The target is the type 4 pilus major pilin of Klebsiella.

Target sequence: MAASSFTISYSDVPNSVCIKLISAVESSFYNIYVSNQKGINGSGESAGKNYGTVVKQNGAGTDITLMTSTCNSGGQNNRIVFLAL

Starting nanobody, numbered sequentially along the chain: QVQLQESGGGLVQAGGSLRLSCATSTHISSLAFVAWFRQAPGKEREFVAVLMVLLEFTDYANSVKNRFTISRDNAKNTVYLQMNSLKPEDTAVYYCAARRKSRDRGERPNRVNWGQGTQVTVSS

A model of the two together, with the target as the first chain:
């Protein structure tokens, strides 16, 4: 079952796009993370790694206040990670 | 539940090409994503490629970048993996994986659905 989960990663996302992008697809993913750190790119990573601020957790609704503040603090360098289970 | 069936695997010489198909039981537009994974004997299943349907975003594992291309045919409810410049290390069972998109905020997403796999063997 661990091999059935994986991430999809977008890098270099401006704050104006970050909120819109997450909002468009958030209901389809189990966890969503936002980071302002330039780091490992690419999809296909496993669950359990530190991908940044958890704005959606365990299939629950997205924390809109946290998403907004986190996307804004990332400027033009947001990395968004979507976890599929 | 989305049902998935892979096809198109086979034996091919190194440097050759194959196109894998992932037939889905529903319209591609109803899916959140479609992905390809592979598993070689004695190894863990590893990510190959993904298509996020709504965003029309694709991404690939570094080991297959510029050699493999994921694509879709909406009329046939089929997602493809075009594999070019094949190498012996590409030998594996290839699986497609997908999940329906969720419409309602707060709805818990369903699990990823997996096909049964298709064998690709690349000889040197």
């Amino acid at each position: 079952m661990a091999a059935s989960s994986f991430t999809i990663s977008y890098s270099d996302v401006p704050n104006s796009v970050c909120i819109k992008l997450i909002s468009a697809v958030e209901s389809s993913f189990y966890n969503i993370y936002v980071s302002n750190q330039k780091g490992i790119n690419g999809s296909g990573e496993s669950a359990g790694k530190n991908y940044g601020t958890v704005v959606k957790q365990n299939g629950a609704g997205t924390d809109i206040t946290l998403m907004t503040s986190t996307c804004n603090s990332g400027g033009q360098n947001n990395r968004i990670v979507f976890l599929a289970l | 539940q989305v049902q998935l069936q892979e096809s198109g695997g086979g034996l091919v010489q190194a440097g050759g090409s194959l196109r894998l198909s992932c037939a889905t039981s529903t319209h591609i537009s109803s899916l959140a994503f479609v992905a390809w994974f592979r598993q070689a004997p004695g190894k863990e299943r590893e990510f190959v490629a993904v298509l996020m349907v709504l965003l029309e975003f694709t991404d690939y594992a570094n080991s297959v970048k510029n050699r493999f291309t994921i694509s879709r045919d909406n009329a046939k409810n089929t997602v493809y993996l075009q594999m070019n410049s094949l190498k012996p290390e590409d030998t594996a069972v290839y699986y497609c994986a997908a999940r329906r998109k969720s419409r309602d905020r707060g709805e818990r997403p369903n699990r990823v659905n997996w096909g049964q796999g298709t064998q690709v063997t690349v000889s040197s």

All structures and outcomes here come from prediction, not from measurements of binding.

## Mutant 1

The starting design is the current lead until a mutant beats it. Its Ala32 grazes target Ser28, Asp59 hydrogen-bonds to target Ser43, and Ser102 bonds to target Ser27 and Ser28. What do tyrosine in place of Ala32, glutamate in place of Asp59 and glutamine in place of Ser102 do to binding?

Predicted binding becomes much weaker, with no reliable pose. All three side chains grow, so crowding is plausible, though none can be singled out.

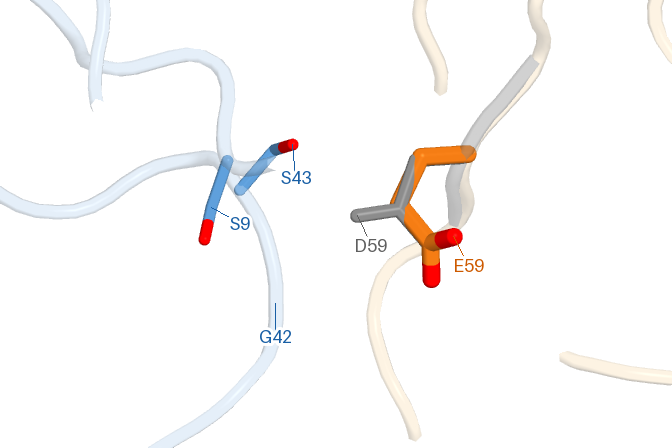
Glutamate in place of Asp59, overlaid on the earlier pose near target Ser9, Gly42 and Ser43, with the old side chain gray, the new orange and the target blue. Dashes in these pictures mark polar contacts in a single prediction; the discussion ignores those that don't recur across predictions.

## Mutant 2

In the binder's CDR3 loop, Gly106 skims target Gly59 and Gly61, while Pro109 rests on target Ser28, Phe29 and Tyr30. With proline in place of Gly106 and aspartate in place of Pro109, is binding tightened or loosened?

Seemingly neither, in the prediction. Neither new residue keeps a steady contact, and binder Arg105 loses its salt bridge to target Glu26. Binder Arg45 gains a backbone bond to target Ala2, which may compensate, or the lost contacts may matter little.

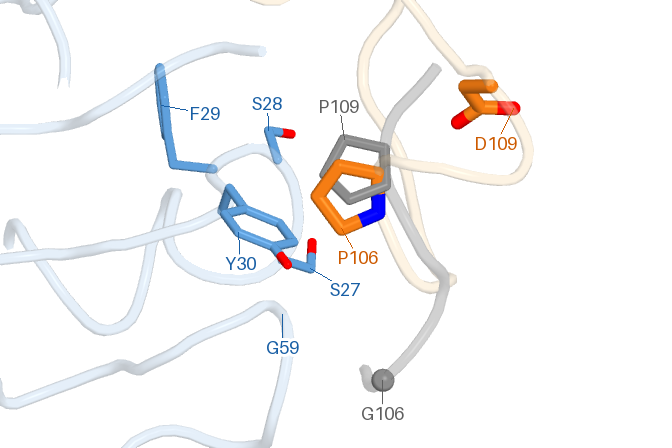
Aspartate in place of Pro109 and proline in place of Gly106 near target Ser28, Phe29 and Tyr30, with the old binder overlaid on the new pose.

## Mutant 3

Binder Arg99 hydrogen-bonds to the backbone of target Ser28, and Val112 packs against target Leu85, backbone bonded to backbone. Does a mutant with asparagine in place of Arg99 and tryptophan in place of Val112 qualify as an improvement?

It doesn't; predicted binding drops sharply and no convincing pose emerges. Asparagine may be too short to reach the target backbone, or tryptophan too bulky for its site.

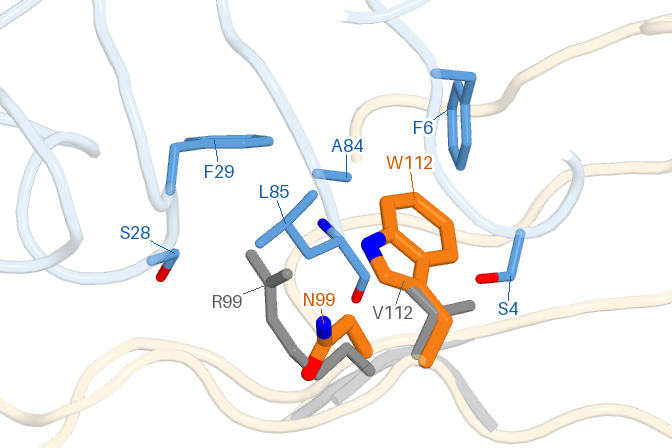
Tryptophan in place of Val112 and asparagine in place of Arg99, overlaid on the earlier pose near target Phe6, Ser28 and Leu85.

## Mutant 4

Binder Lys101 only brushes target Ser28, while Arg105 pairs with target Glu26. With leucine in place of Lys101 and lysine in place of Arg105, does the mutant retain, exceed or fall short of the current lead's binding?

It retains it, as modelled. Leucine stays just as marginal, and lysine only grazes target Glu26 and Ser27. The salt bridge again looks dispensable.

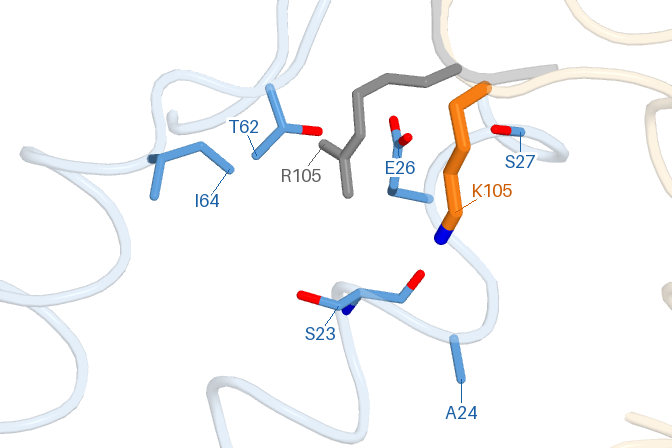
Lysine in place of Arg105, near target Glu26 and Ser27.

## Mutant 5

Phe33, in the binder's CDR1, sits against target Phe6, Ile8, Phe29 and Ala84; Gly106 hardly meets the target. How do tyrosine in place of Phe33 and phenylalanine in place of Gly106 affect binding?

Computed binding becomes far weaker, without a dependable pose. Tyrosine would push a hydroxyl into a nonpolar patch, a likely cost, although the large ring at 106 could contribute.

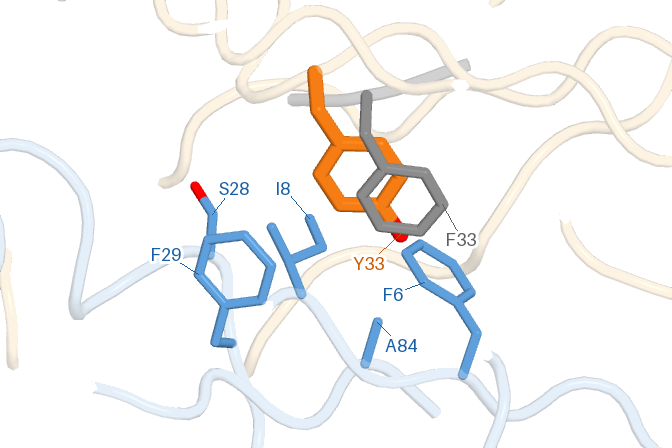
Tyrosine in place of Phe33, among target Phe6, Ile8, Phe29 and Ala84.

## Mutant 6

Leu55, in the binder's CDR2, covers target Tyr10, Leu21 and Val25. Lys101 and Pro109 both meet target Ser28. Do valine in place of Leu55, asparagine in place of Lys101 and glycine in place of Pro109 tighten or loosen binding?

They loosen it, by the look of the model. Asparagine gains a hydrogen bond to target Ser28, but glycine holds no steady contact and valine reaches only target Leu21. Since Pro109 has been replaced before at no evident cost, the shorter side chain at 55 is the likelier cause.

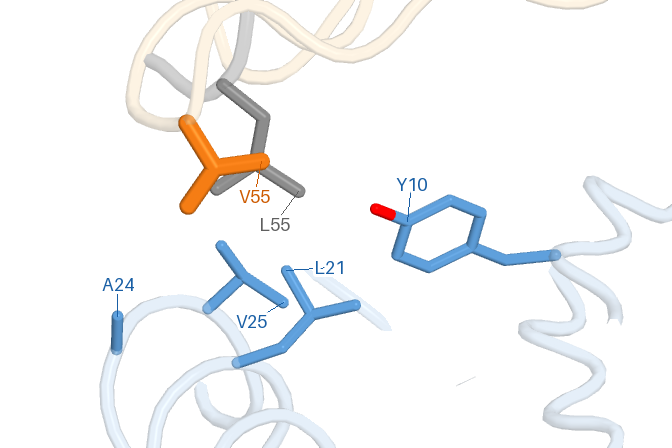
Valine in place of Leu55, near target Tyr10, Leu21 and Val25.

## Mutant 7

Binder Phe57 lies on target Ile8 and Tyr10, Lys101 brushes target Ser28, and Val112 holds target Leu85. Do tyrosine in place of Phe57, threonine in place of Lys101 and aspartate in place of Val112 earn this mutant the lead?

They don't; predicted binding falls steeply, leaving no trustworthy pose. A charge beside target Leu85 is a reasonable suspect, since burying a carboxylate is costly, but the replacements are not separated.

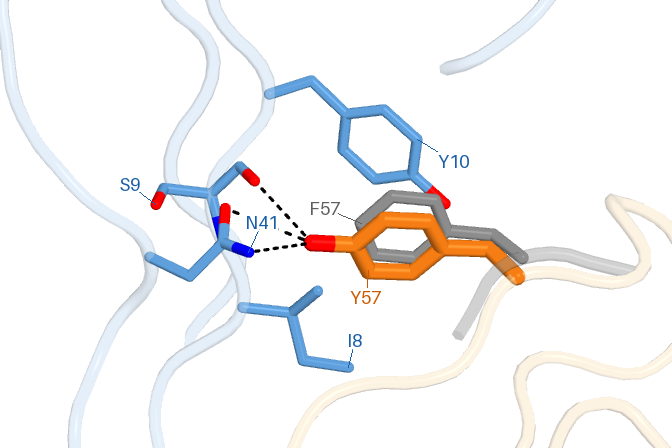
Tyrosine in place of Phe57, near target Ile8, Ser9 and Tyr10.

## Mutant 8

Binder Asp104 and Glu107 skim target Ser27, and Glu107 also target Gly59. With tyrosine in place of Asp104 and glutamine in place of Glu107, is the current lead matched, beaten or missed?

It is matched in the prediction. Both positions stay peripheral, so their charges probably matter little. Elsewhere, binder Val112 lets go of target Leu85 while Phe47 picks up target Phe6.

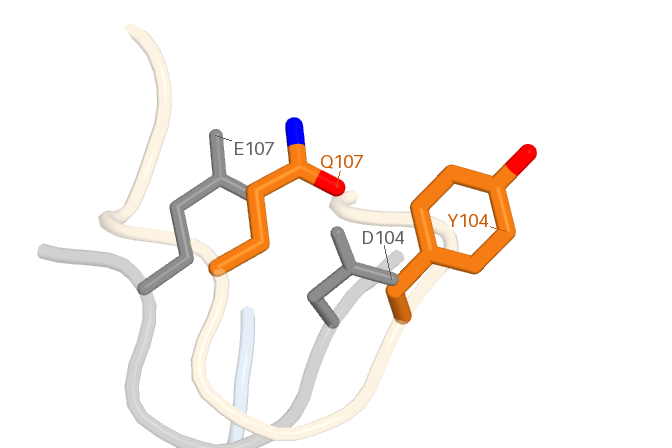
Glutamine in place of Glu107 and tyrosine in place of Asp104, with no target residue close enough to draw.

## Mutant 9

Binder Phe57 spans target Ile8 and Tyr10, and Arg105 pairs with target Glu26. What follows for binding from asparagine in place of Phe57 and tyrosine in place of Arg105?

Modelled binding becomes weaker. The tyrosine packs against target Glu26 and Ile64 and bonds to the backbone of target Thr62, but asparagine keeps only target Tyr10. Losing the ring's cover of Ile8 probably outweighs those gains.

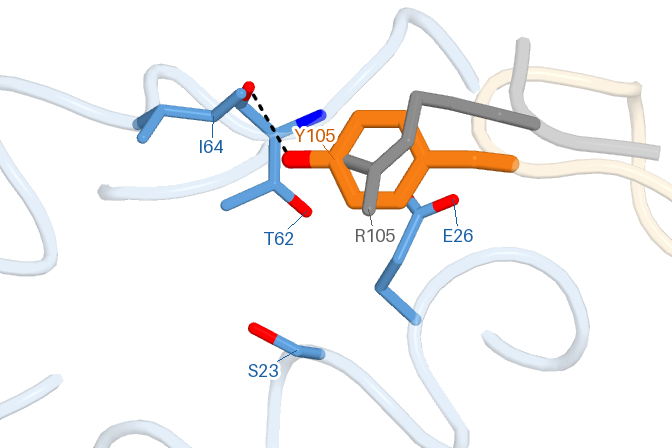
Tyrosine in place of Arg105, near target Glu26, Thr62 and Ile64.

## Mutant 10

Binder Phe33 and Phe57 both press on target Ile8, and Arg99 bonds to target Ser28. Is binding tighter or looser with tyrosine in place of Phe33, glutamine in place of Phe57 and threonine in place of Arg99?

Far looser, the prediction suggests, and no pose is credible. Two nonpolar contacts become more polar while position 99 loses its reach, and any of these could be responsible.

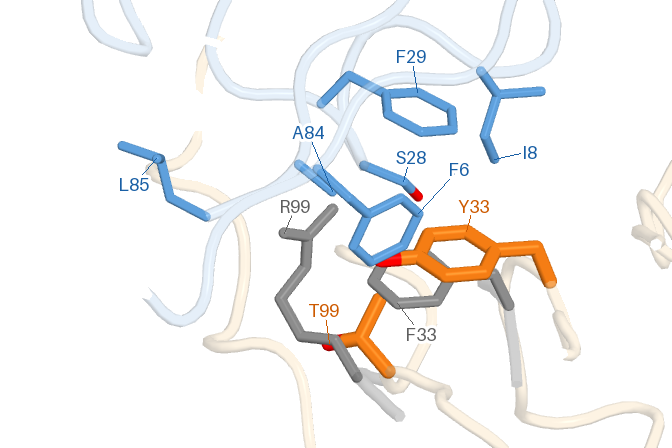
Tyrosine in place of Phe33 and threonine in place of Arg99, near target Phe6, Ile8, Ser28 and Phe29.

## Mutant 11

Binder Leu54 touches target Ala24, and Pro109 rests on target Ser28, Phe29 and Tyr30. Do isoleucine in place of Leu54 and serine in place of Pro109 count as progress?

They don't; predicted binding is flat. Isoleucine touches both Ala24 and Val25 on the target's helix, while serine makes no lasting contact. The proline's packing again appears expendable.

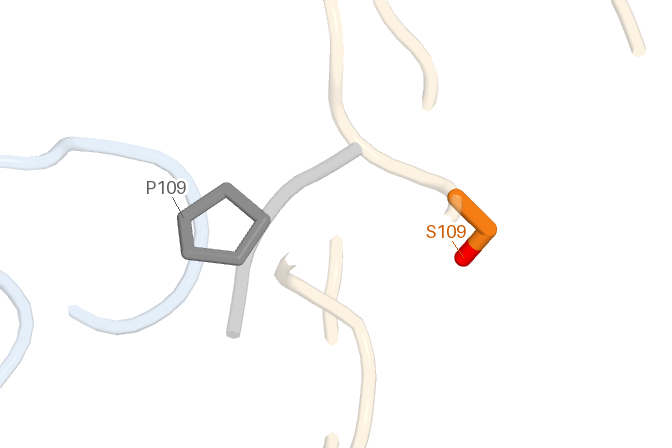
Serine in place of Pro109, with the old binder overlaid on the new pose and no target residue near enough to draw.

## Mutant 12

Binder Phe57 lies on target Ile8 and Tyr10, Glu107 skims target Ser27 and Gly59, and Val112 holds target Leu85. How does a mutant with tyrosine in place of Phe57, asparagine in place of Glu107 and leucine in place of Val112 compare with the current lead?

It exceeds it in predicted binding and becomes the current lead, carrying all three replacements forward. Tyrosine keeps the ring's packing and adds a hydrogen bond to the backbone of target Ser9. Asparagine stays peripheral, and leucine only grazes target Ser4. The new bond is the likeliest gain, which suggests that mutant 7 suffered from its other replacements.

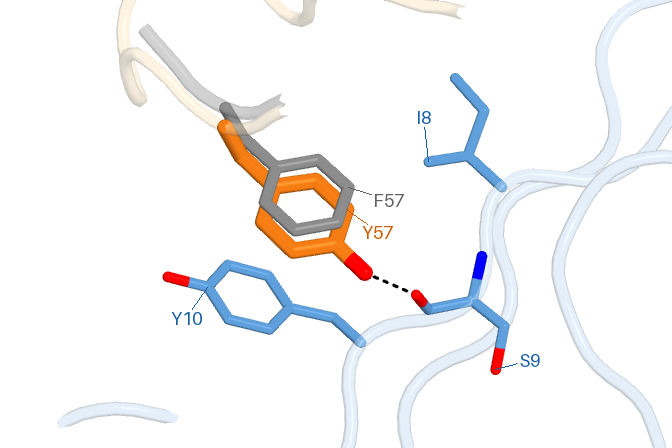
Tyrosine in place of Phe57, along target Ile8, Ser9 and Tyr10.

## Mutant 13

Binder Ala35 touches target Phe6, Met52 nestles against target Ile8, Phe29 and Phe82, and Arg99 bonds to the backbone of target Ser28 and Leu85. What do phenylalanine in place of Ala35, tyrosine in place of Met52 and phenylalanine in place of Arg99 do to binding?

Predicted binding becomes much weaker, and the pose shifts. Binder Phe35 now meets target Val17 and Leu21, Tyr52 meets target Val25, and Phe99 lands around target Tyr10. The original site probably cannot accommodate all three rings.

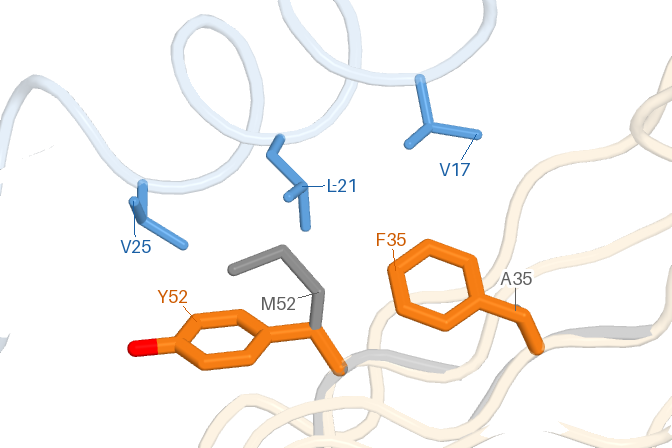
Tyrosine in place of Met52 and phenylalanine in place of Ala35 near target Val17, Leu21 and Val25, with the old binder overlaid on the new pose.

## Mutant 14

Binder Phe33 and Met52 share target Phe29 in the nonpolar patch, while Gly106 stays at the rim. Do valine in place of Phe33, leucine in place of Met52 and asparagine in place of Gly106 tighten or loosen binding?

They appear to loosen it greatly, with no reliable pose predicted. Valine likely leaves a gap, and branched leucine may fit less well than flexible methionine. Being hydrophobic seems insufficient without the matching shape.

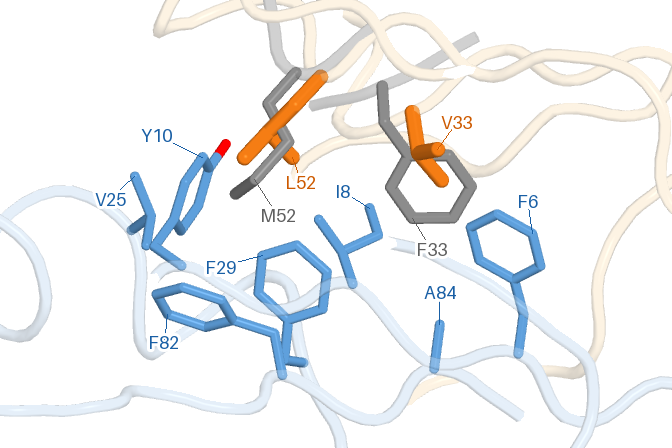
Leucine in place of Met52 and valine in place of Phe33, near target Phe6, Ile8, Phe29 and Phe82.

## Mutant 15

Binder Tyr57 bonds to target Ser9, Asp59 bonds to target Ser43, and Asn107 skims target Ser27. Is a mutant with tryptophan in place of Tyr57, asparagine in place of Asp59 and serine in place of Asn107 worth keeping?

It isn't; computed binding goes down. Tryptophan packs on target Tyr10 and Leu21, giving up Ile8 and the Ser9 bond. Asparagine bonds to the backbone of target Ser9 and Gly42 instead of Ser43, and serine stays marginal. The new contacts apparently do not repay those lost.

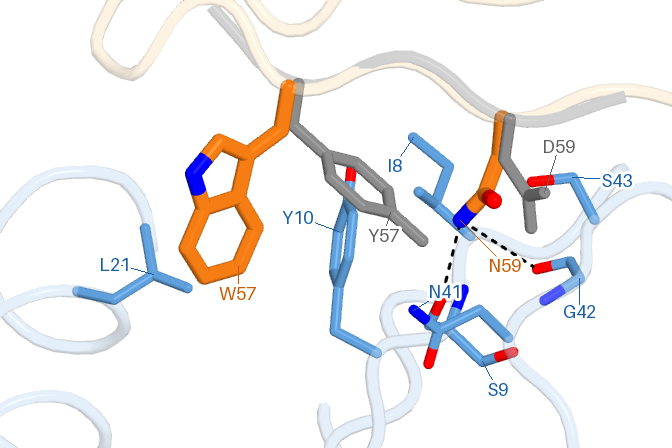
Asparagine in place of Asp59 and tryptophan in place of Tyr57, near target Ser9, Tyr10, Gly42 and Ser43.

## Mutant 16

Binder Asp59 bonds to both side chain and backbone of target Ser43, and Lys101 brushes target Ser28. With tyrosine in place of Asp59 and glutamine in place of Lys101, does the mutant keep up with the current lead?

It falls far short in the prediction. Tyrosine packs on target Ile8, Tyr10 and Asn41 but abandons Ser43, and binder Leu55 slips off target Tyr10 and Val25. Glutamine remains marginal, so position 59 is the probable cause.

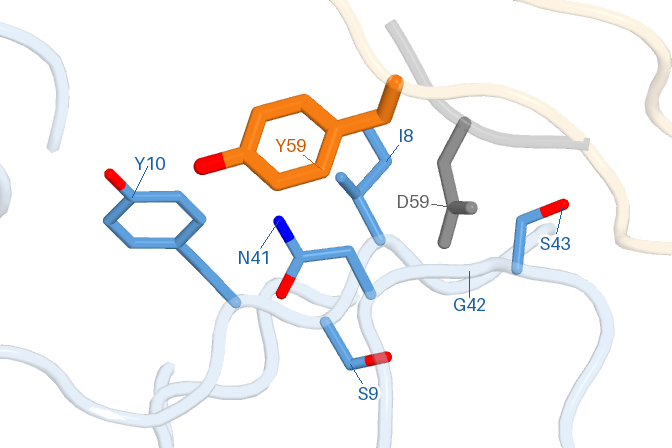
Tyrosine in place of Asp59, near target Ile8, Tyr10, Asn41 and Ser43.

## Mutant 17

Binder Ser102 rests on target Ser27, Asn107 skims it, and Leu112 grazes target Ser4. How does binding respond to glutamate in place of Ser102, histidine in place of Asn107 and tyrosine in place of Leu112?

It is predicted to become much weaker. Glutamate still touches target Ser27, histidine stays peripheral, and tyrosine gains contacts with target Ser4, Phe6 and Leu85. However, binder Ala35, Phe47 and Asp59 each lose a contact, so the added bulk may unseat the binder.

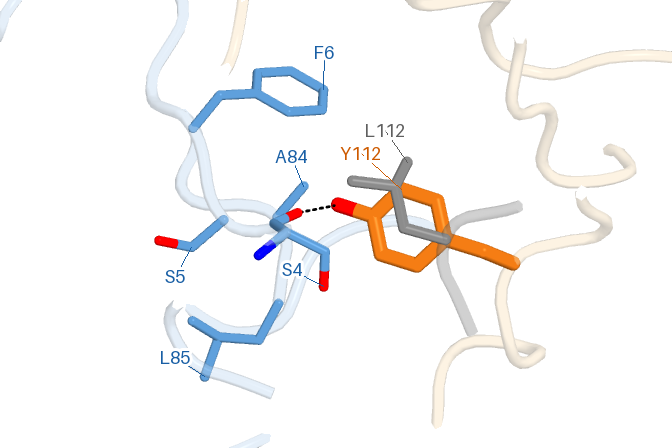
Tyrosine in place of Leu112, near target Ser4, Phe6 and Leu85.

## Mutant 18

Binder Leu54 packs on target Ala24 and Val25, and Ser102 on target Ser27. With isoleucine in place of Leu54 and glycine in place of Ser102, is binding tightened or loosened?

Tightened, by the look of the model, and both replacements pass into the current lead. Isoleucine keeps target Val25, glycine bonds through its backbone to target Ser28, and binder Leu112 settles onto target Phe6 and Leu85. Isoleucine brought no evident gain in mutant 11, so glycine is the likelier contributor, perhaps by letting the loop lie closer.

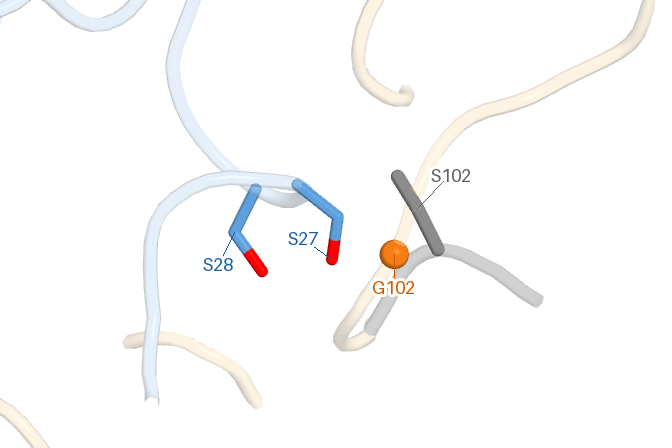
Glycine in place of Ser102, beside target Ser27 and Ser28.

## What the target wants

Mutant 18 is the best design overall, with Ile54, Tyr57, Gly102, Asn107 and Leu112. Its predicted binding is far better than the starting design's, though the modelled interface is only moderately confident.

Final sequence: QVQLQESGGGLVQAGGSLRLSCATSTHISSLAFVAWFRQAPGKEREFVAVLMVILEYTDYANSVKNRFTISRDNAKNTVYLQMNSLKPEDTAVYYCAARRKGRDRGNRPNRLNWGQGTQVTVSS

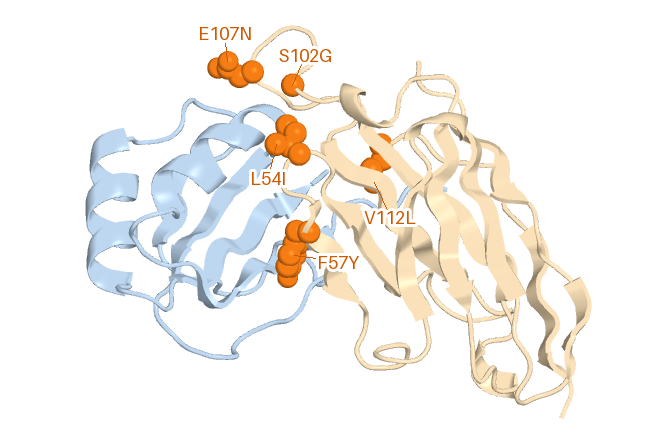
The final complex, with the target pale blue, the binder pale orange and side chains that differ from the start as orange spheres.

The predictions favor closely fitted nonpolar cover of target Phe6, Ile8, Phe29, Phe82 and Ala84, supplied chiefly by binder Phe33 and Met52, with a small Ala35 alongside. Binder Leu55 provides the reach to span target Tyr10, Leu21 and Val25, and a medium aliphatic side chain at 112 suits target Phe6 and Leu85.

Around that core, they favor hydrogen bonds from binder Tyr57 to target Ser9, Asp59 to target Ser43, and Arg99 and Gly102 to target Ser28. Binder positions 101, 104, 105, 107 and 109 look more forgiving.

Avoid changing the shape of binder residues 33 and 52, removing the ring at 57, replacing Asp59 or Arg99, enlarging 102, or putting a charge or ring at 112. Because the replacements always come in groups, these preferences remain inferences.